# Mutating a minibinder against a bacterial universal stress protein

Our target was a bacterial universal stress protein. The site was an exposed edge of its β-sheet, together with the neighboring helix and a short loop. All structures and outcomes here were computed, and none rests on a binding measurement.

The target sequence: MIEYPKYKKVLFCTDFSENSDCAFDYAFGVAKRDEGILYILHVIPEIPNQYYSVLYSNRENFKKIKKAIQENIDERYQDQYLSQIKDKTKVRIVTRSGGEDEEILKFIRKENVDIIVMGTHGRTGLKHVFLGSVAEKIIRRSPIPVFVIPCKGKTGRT

The starting minibinder: DRRVPVLRSQLRLLGINDAEPDVVEVELDDGEAVAEFAGRPVRVRLLSDDEFSLERNGAEVVRPVL

Predicted starting complex, target first:
Amino acid sequence: MIEYPKYKKVLFCTDFSENSDCAFDYAFGVAKRDEGILYILHVIPEIPNQYYSVLYSNRENFKKIKKAIQENIDERYQDQYLSQIKDKTKVRIVTRSGGEDEEILKFIRKENVDIIVMGTHGRTGLKHVFLGSVAEKIIRRSPIPVFVIPCKGKTGRT
Amino acid sequence: DRRVPVLRSQLRLLGINDAEPDVVEVELDDGEAVAEFAGRPVRVRLLSDDEFSLERNGAEVVRPVL
């Protein structure tokens, strides 16, 4: 009898796009079936170093901008994912800052994630590119299974 | 000895929709505290110098410190 793997720590990566959203159902289903923890991770892009002097020239404005970004992200989590979940007992909402692929891989190792679930494309959604750059890097470098969802987002005509 | 700002929007992720101020500074004792928001206990933990967590009823929110 083959004993198949159980996924007790499931990572769902999102940039809040429709492409990421369709992968959520799969991540939730995997976590629920194995009674595992669902991590919902968003990585805030780093501000390029060349812009730090402008930001640090006014501490109060910088702090207000960071607060507004975090509030907007919290609102997106609530509206897009948590509104669909009745029981949040094993849900972990995680926000990081930095390089997206680097932070995802670091999280996988630190938390001993069992499987990562992500869409094929993110916010930029380049339609004639088969696989988004973040997804390609994660597939190439992940030490764990990657469940890639080819999302049928709303189709624009080109 | 550390104080972390907890946002109303973060508390809403834990199901606390009636928190009073937009921002509450929580003082941690040895990197941890249990604070009440609208009568509901939330465990606040410092995970690193720049990261903290809020936990309630098995749900958790992890954020960079502002």

At the outset, the binder's last strand paired with the target's strand from Val91 to Thr95. Meanwhile, binder residues Leu7, Ser9 and Leu13 lay along the target helix, between Lys67 and Leu82. This design was our first lead, and each variant was built on the current lead and compared with it. Every mutation was in the binder.

## Ala59 to Pro

We began in the loop just before the pairing strand, where Ala59 rested on the target's Lys88. Binding-wise, the proline variant was predicted to be impaired.

Pro59 reached further, touching the target's Leu82 and Val91 as well. But binder Gly58 and Pro64 lost their backbone hydrogen bonds to Arg92 and Gln70, and binder Arg63 left Tyr77. In this setting, the ring's extra packing apparently did not repay those losses.

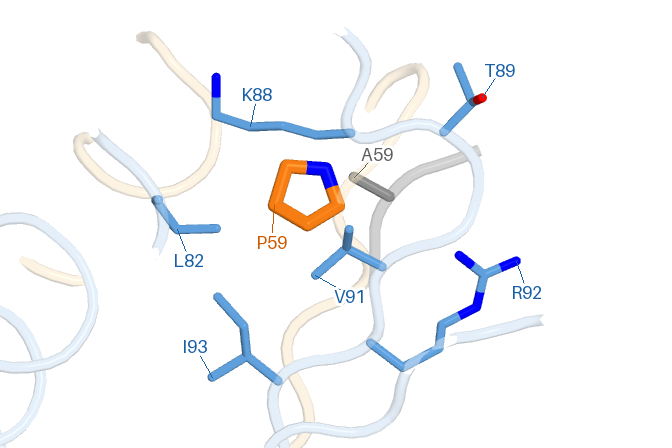
Ala59 to Pro near target Leu82, Lys88 and Val91, with the old side chain gray, the new one orange and target residues blue. Only one of the repeated predictions is pictured each time, with dashes for its possible hydrogen bonds; the text counts only contacts that most of the models share.

## Ser9 to Arg and Glu60 to Ile

Ser9, in the binder's helix, packed against the target's Glu71 and Asp74 and hydrogen-bonded to Asp74. Glu60 paired its backbone with the target's Val91 and Ile93, and formed a salt bridge with Arg92. The bottom line on arginine and isoleucine here was much poorer predicted binding.

No reliable complex emerged. Arginine may have been too large for the serine's place, and isoleucine cannot make a salt bridge, but we could not separate the effects.

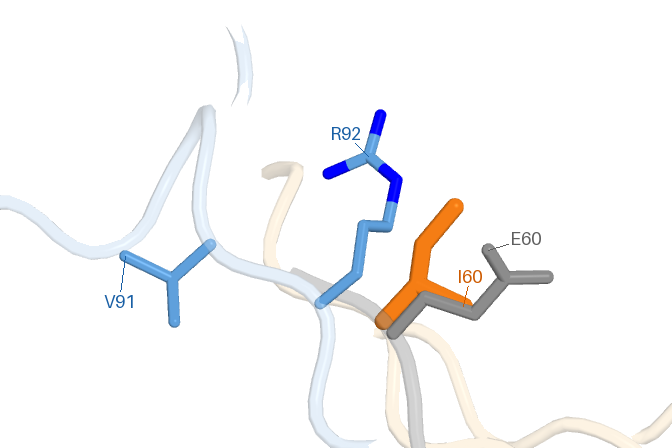
Glu60 to Ile beside target Val91 and Arg92.

## Glu60 to Asn

Here only Glu60, the partner of the target's Arg92, changed. After this mutation, the computed affinity was far lower.

Asn60 still lay against Arg92 and kept its backbone bond to Ile93, and binder Val61 gained a contact with Ile93. However, the salt bridge and the backbone bond to Val91 were gone. The longer, charged glutamate probably helped fasten this end of the strand pair.

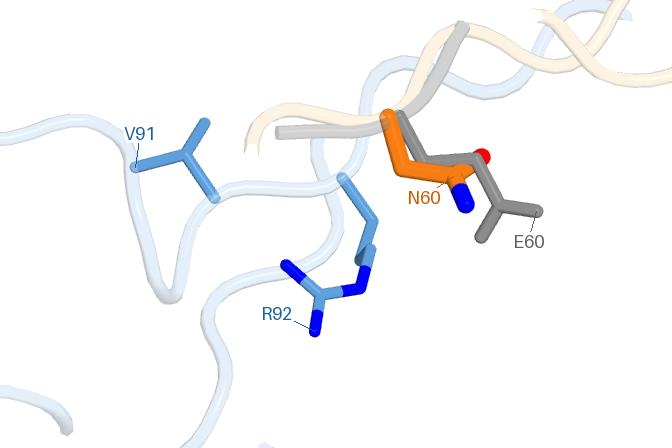
Glu60 to Asn beside target Val91 and Arg92.

## Arg12 to Phe, Asp22 to Glu and Glu60 to Asn

Arg12, in the binder's helix, only grazed the target's Gln78. Asp22, in a loop, formed a salt bridge with the target's Lys67 while sitting near the like-charged Glu71, and Glu60 held Arg92. Under these mutations, the modelled interface became much weaker.

The binder had no dependable placement. Asn60 had been costly alone and could account for that, so we learned little about the other two.

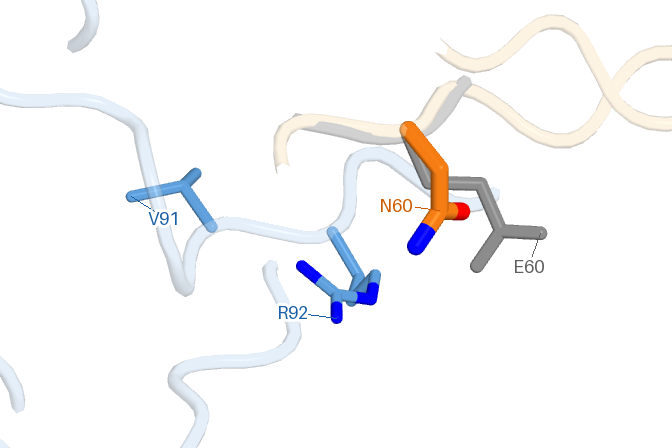
Glu60 to Asn, overlaid on the earlier design's pose, with target Val91 and Arg92.

## Asn57 to Asp, Val62 to Ile and Leu66 to Glu

Asn57, in a loop, brushed the target's Thr89. Val62 sat mid-strand, backbone-bonded to the target's Ile93 and Thr95 and packed on Val94. Leu66, the terminal residue, lay on the target's Lys66, Lys67 and Gln70. For this variant, predicted association was favored over the current lead, and we carried all three mutations forward.

Asp57 remained peripheral, Ile62 kept the valine's contacts, and Glu66 only just reached Lys66. Binder Leu7 and Arg63 gained packing on Gln70, while Arg63 left Tyr77 and Pro64 lost its bond to Gln70. Isoleucine may have covered Val94 more fully, and added negative charge may have suited the nearby lysines, but no single mutation could take the credit.

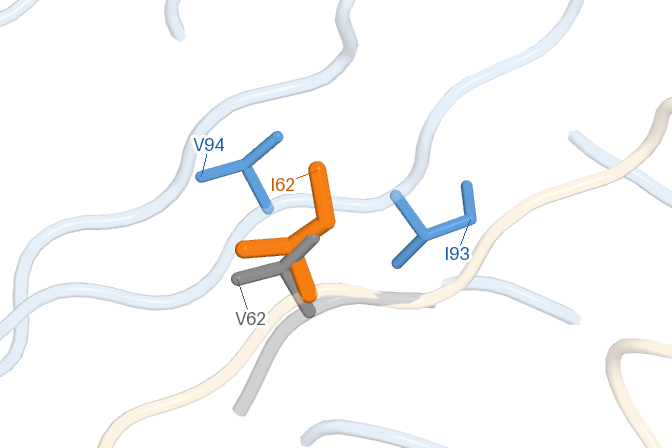
Val62 to Ile beside target Ile93 and Val94.

## Arg63 to Ala

In the current lead, Arg63 extended from the pairing strand to pack on the target's Gln70. With alanine there, binding was expected to be better, and this variant became the lead.

Ala63 made only glancing contact with Gln70 and Thr95, and binder Glu51 lost its packing on Arg96. The contacts did not explain the gain. Perhaps a long, positive side chain was awkward on this lysine- and arginine-rich surface.

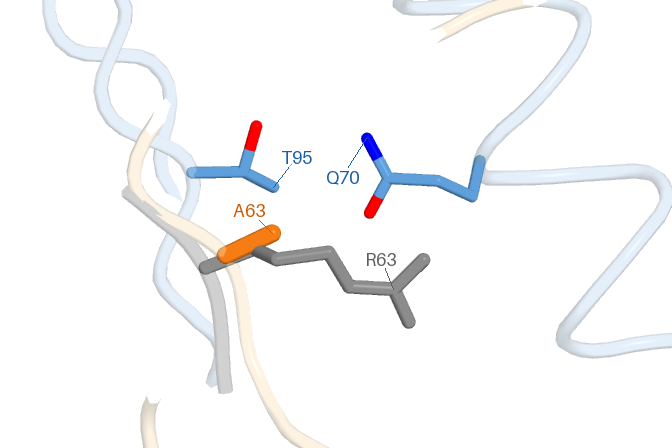
Arg63 to Ala near target Gln70 and Thr95.

## Glu51 to Leu, Glu60 to Ser and Glu66 to Asp

In the lead, each of these glutamates formed salt bridges with the target: Glu51, on the adjacent binder strand, with Arg96 and Lys110, Glu60 with Arg92, and terminal Glu66 with Lys66. In predicted binding, the variant was severely impaired.

It gave no trustworthy structure of the complex. Leucine and serine removed charges, and aspartate shortened the reach of another. That fitted a need for acidic partners along this edge, without apportioning the damage.

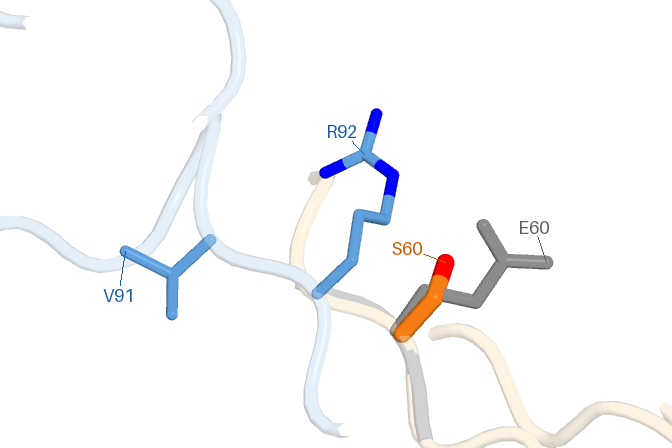
Glu60 to Ser, overlaid on the earlier design's pose, with target Val91 and Arg92.

## Leu13 to Asn

Leu13, in the binder's helix, nestled among the target's Asp74, Tyr77, Gln78, Leu82 and Ile93. The bottom line on asparagine was that predicted binding was about the same, so we kept leucine.

Asn13 gave up Tyr77 and Ile93, but hydrogen-bonded to Gln78 and the backbone of Asp74. Binder Asp22 also regained its salt bridge with Lys67. In this partly polar pocket, new polar contacts seemingly offset the lost packing.

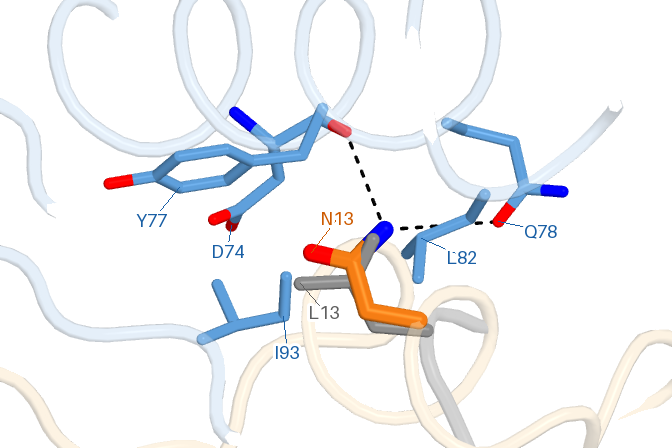
Leu13 to Asn among target Asp74, Tyr77, Gln78, Leu82 and Ile93.

## Glu51 to Lys, Gly58 to Lys and Ile62 to Leu

Glu51 paired with the target's Arg96 and Lys110, loop residue Gly58 made a backbone hydrogen bond to Arg92, and Ile62 covered Val94. After these mutations, the predicted affinity was much lower.

We obtained no credible binding arrangement. Both lysines brought positive charge toward positive target residues, and leucine lacks the β-branching that suits a strand. Any of these could have contributed.

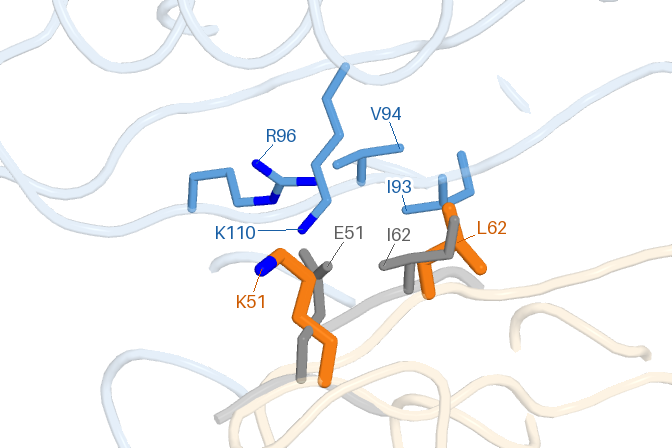
Ile62 to Leu and Glu51 to Lys, with target Ile93, Val94, Arg96 and Lys110.

## Ile62 to Pro

This mutation concerned only Ile62, whose backbone bonded to the target's Ile93 and Thr95. Under proline, the computed interface became far weaker.

The binder's position could not be established. Proline has no backbone NH to donate and fits poorly within a sheet, so it probably broke the strand pairing at its center.

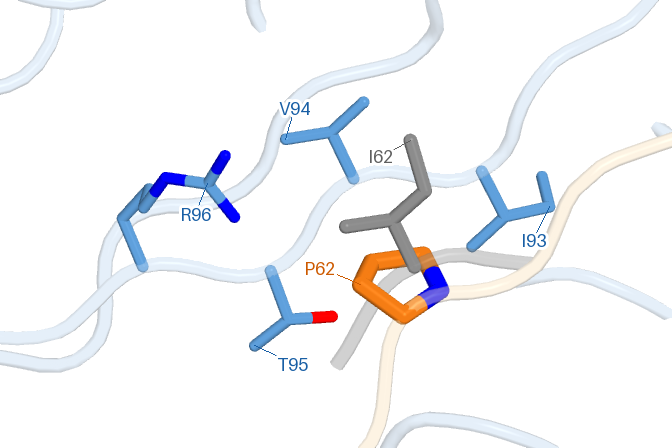
Ile62 to Pro opposite target Ile93, Val94, Thr95 and Arg96.

## Leu13 to Gln and Ile62 to Val

Leu13 filled the pocket by the target's Tyr77 and Leu82, while Ile62 packed on Val94. For the binder carrying glutamine and valine, predicted association was strongly disfavored relative to the lead.

No convincing complex appeared, and the cause was unclear. Position 13 had tolerated polar asparagine, and the starting design had paired through Val62. Glutamine's extra length, valine's smaller surface or their combination might have mattered.

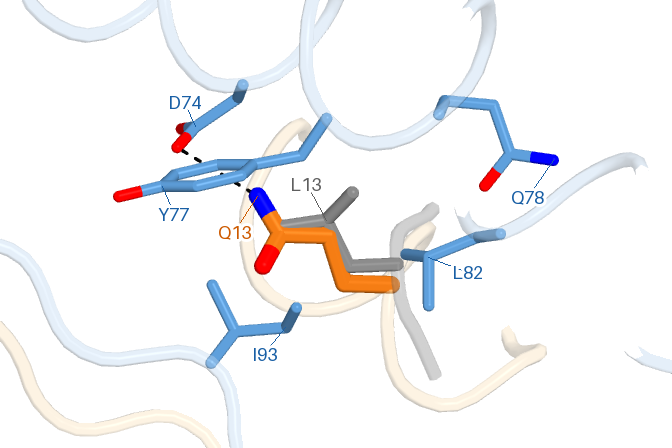
Leu13 to Gln among target Asp74, Tyr77, Gln78, Leu82 and Ile93.

## Asp18 to Arg

Asp18 sat in a binder loop, without lasting contact with the target. With arginine there, binding was expected to be comparable, and the lead stayed as it was.

Arg18 made no lasting contact either, although binder Glu51 recovered its packing on Arg96. The charge reversal was probably too far from the interface to matter.

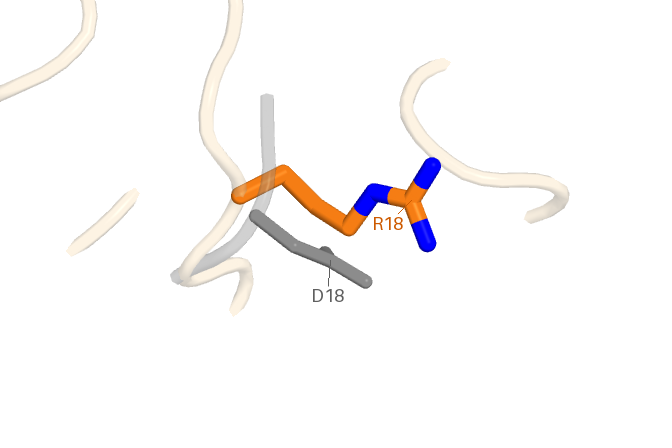
Asp18 to Arg, with no target residue close enough to be drawn.

## Ala59 to Pro and Glu66 to Leu

Ala59 still rested on the target's Lys88, while Glu66 packed against the target's Lys66 and formed a salt bridge with it. Binding-wise, this variant was predicted to be improved, and both mutations entered the lead.

Pro59 packed on the target's Leu82, Lys88, Val91 and Ile93, and Leu66 lay along Lys66 and Lys67. Binder Asp22 bridged to Lys67 again, while Gly58 lost its bond to Arg92.

Recall that our first variant also had Pro59 and Leu66, yet fared worse than its parent. Positions 57, 62 and 63 had since changed, and proline now reached Ile93. It may have seated better in this background, though its effect was not separated from the leucine's.

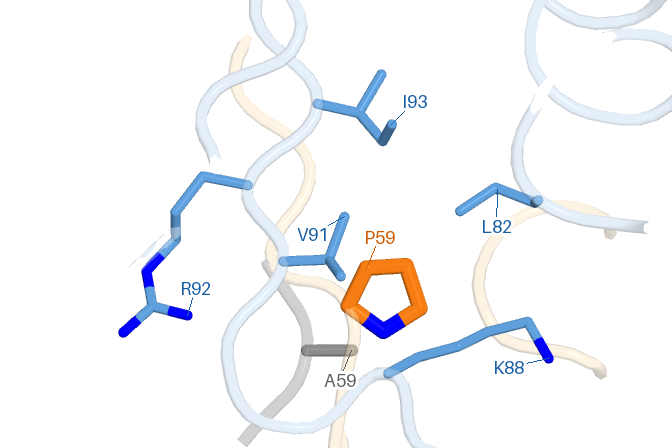
Ala59 to Pro near target Leu82, Lys88, Val91, Arg92 and Ile93.

## Arg12 to Leu and Pro64 to Ala

Arg12 only skimmed the target's Gln78, and Pro64, late in the pairing strand, packed on the target's Thr95. The bottom line on this pair was far poorer predicted binding.

There was no reliable pose to inspect. Alanine may have loosened a strand end that proline had stiffened, but we could not exclude an effect of Leu12.

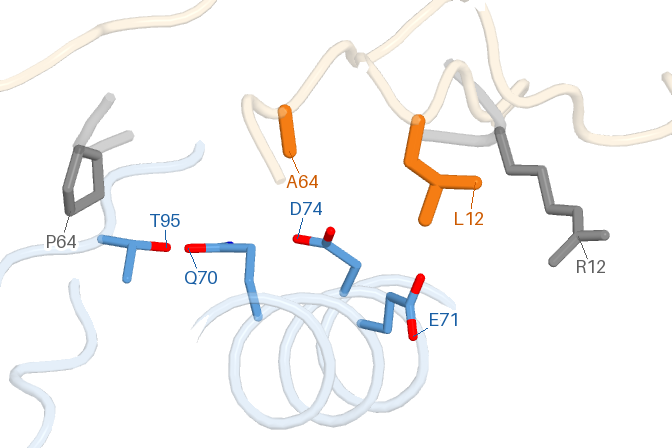
Arg12 to Leu and Pro64 to Ala, overlaid on the earlier design's pose, with target Gln70, Glu71, Asp74 and Thr95.

## Gln10 to Arg, Pro41 to Glu and Ile62 to Val

Gln10, in the binder's helix, lightly touched the target's Gln70 and Asp74. Pro41, on another strand, had no persistent target contact, and Ile62 lay over Val94. After these mutations, the modelled affinity was far lower.

The binder again lacked a dependable placement. Both variants that restored Val62 had now fared badly, hinting that isoleucine mattered, but both carried other mutations.

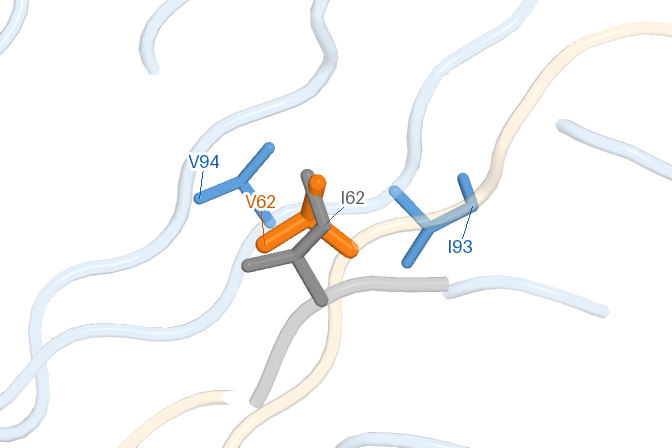
Ile62 to Val, overlaid on the earlier design's pose, with target Ile93 and Val94.

## Arg12 to Lys, Leu13 to Lys and Pro59 to Asn

Arg12 lay at the fringe, by the target's Gln78. Leu13 packed on the target's Asp74, Tyr77, Gln78 and Leu82, and Pro59 covered the adjoining patch around Val91. Under these mutations, the predicted interface became much weaker, and the lead was retained.

No well-defined complex resulted. Lys13 and Asn59 may together have stripped the nonpolar cover from around Leu82, although the individual effects remained unknown.

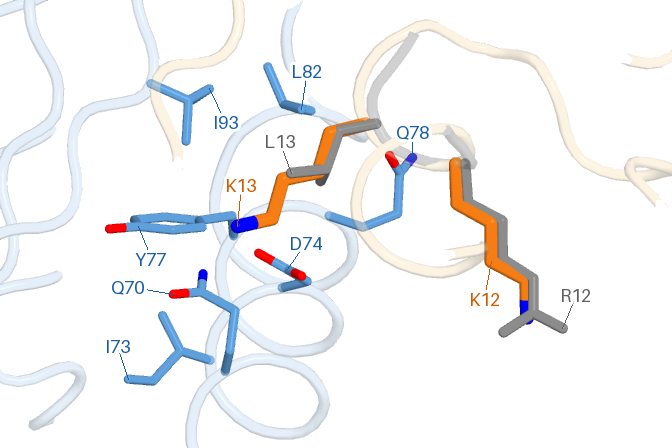
Leu13 to Lys and Arg12 to Lys, overlaid on the earlier design's pose, near target Asp74, Tyr77, Gln78 and Leu82.

## The best design and what the target wanted

The best design carried Asn57 to Asp, Ala59 to Pro, Val62 to Ile and Arg63 to Ala, with position 66 back at leucine. Its interface was modelled with confidence, and it was predicted to bind far better than the starting design.

Its sequence: DRRVPVLRSQLRLLGINDAEPDVVEVELDDGEAVAEFAGRPVRVRLLSDDEFSLERDGPEVIAPVL

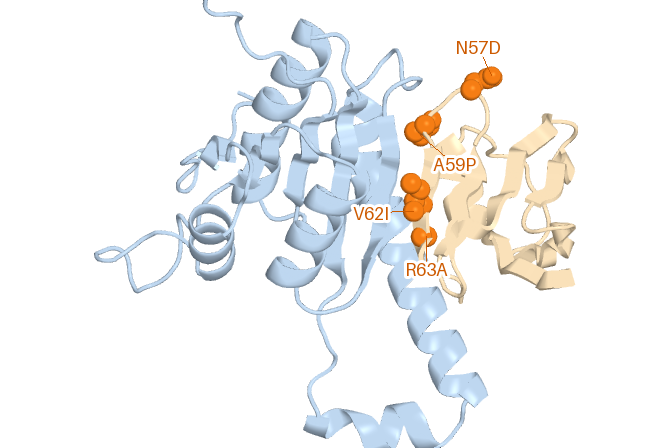
The whole final complex, with the target pale blue, the binder pale orange and side chains that differ from the start as orange spheres.

Above all, the predictions favored an intact binder strand paired with the target's Val91 to Thr95. That meant glutamate at binder position 60, facing Arg92, and a β-branched hydrophobic residue at 62, probably best as isoleucine, over Val94. Small alanine was preferred to arginine at 63. Pro64 packed on Thr95, while Pro59 covered the patch by Leu82 and Val91, though it was favored only in the later background.

Along the target helix, the favored design kept Ser9 bonded to Asp74, and Leu7, Val23 and Leu66 against Lys67. Binder position 13 accepted leucine or asparagine. Acidic Asp22 and Glu51 met the target's Lys67 and Arg96, although neither was tested alone.

The predictions argued most directly against giving up Glu60 or placing proline at 62. More tentatively, they discouraged positive charge facing the target's arginines, long polar side chains at 13, and removing Pro64.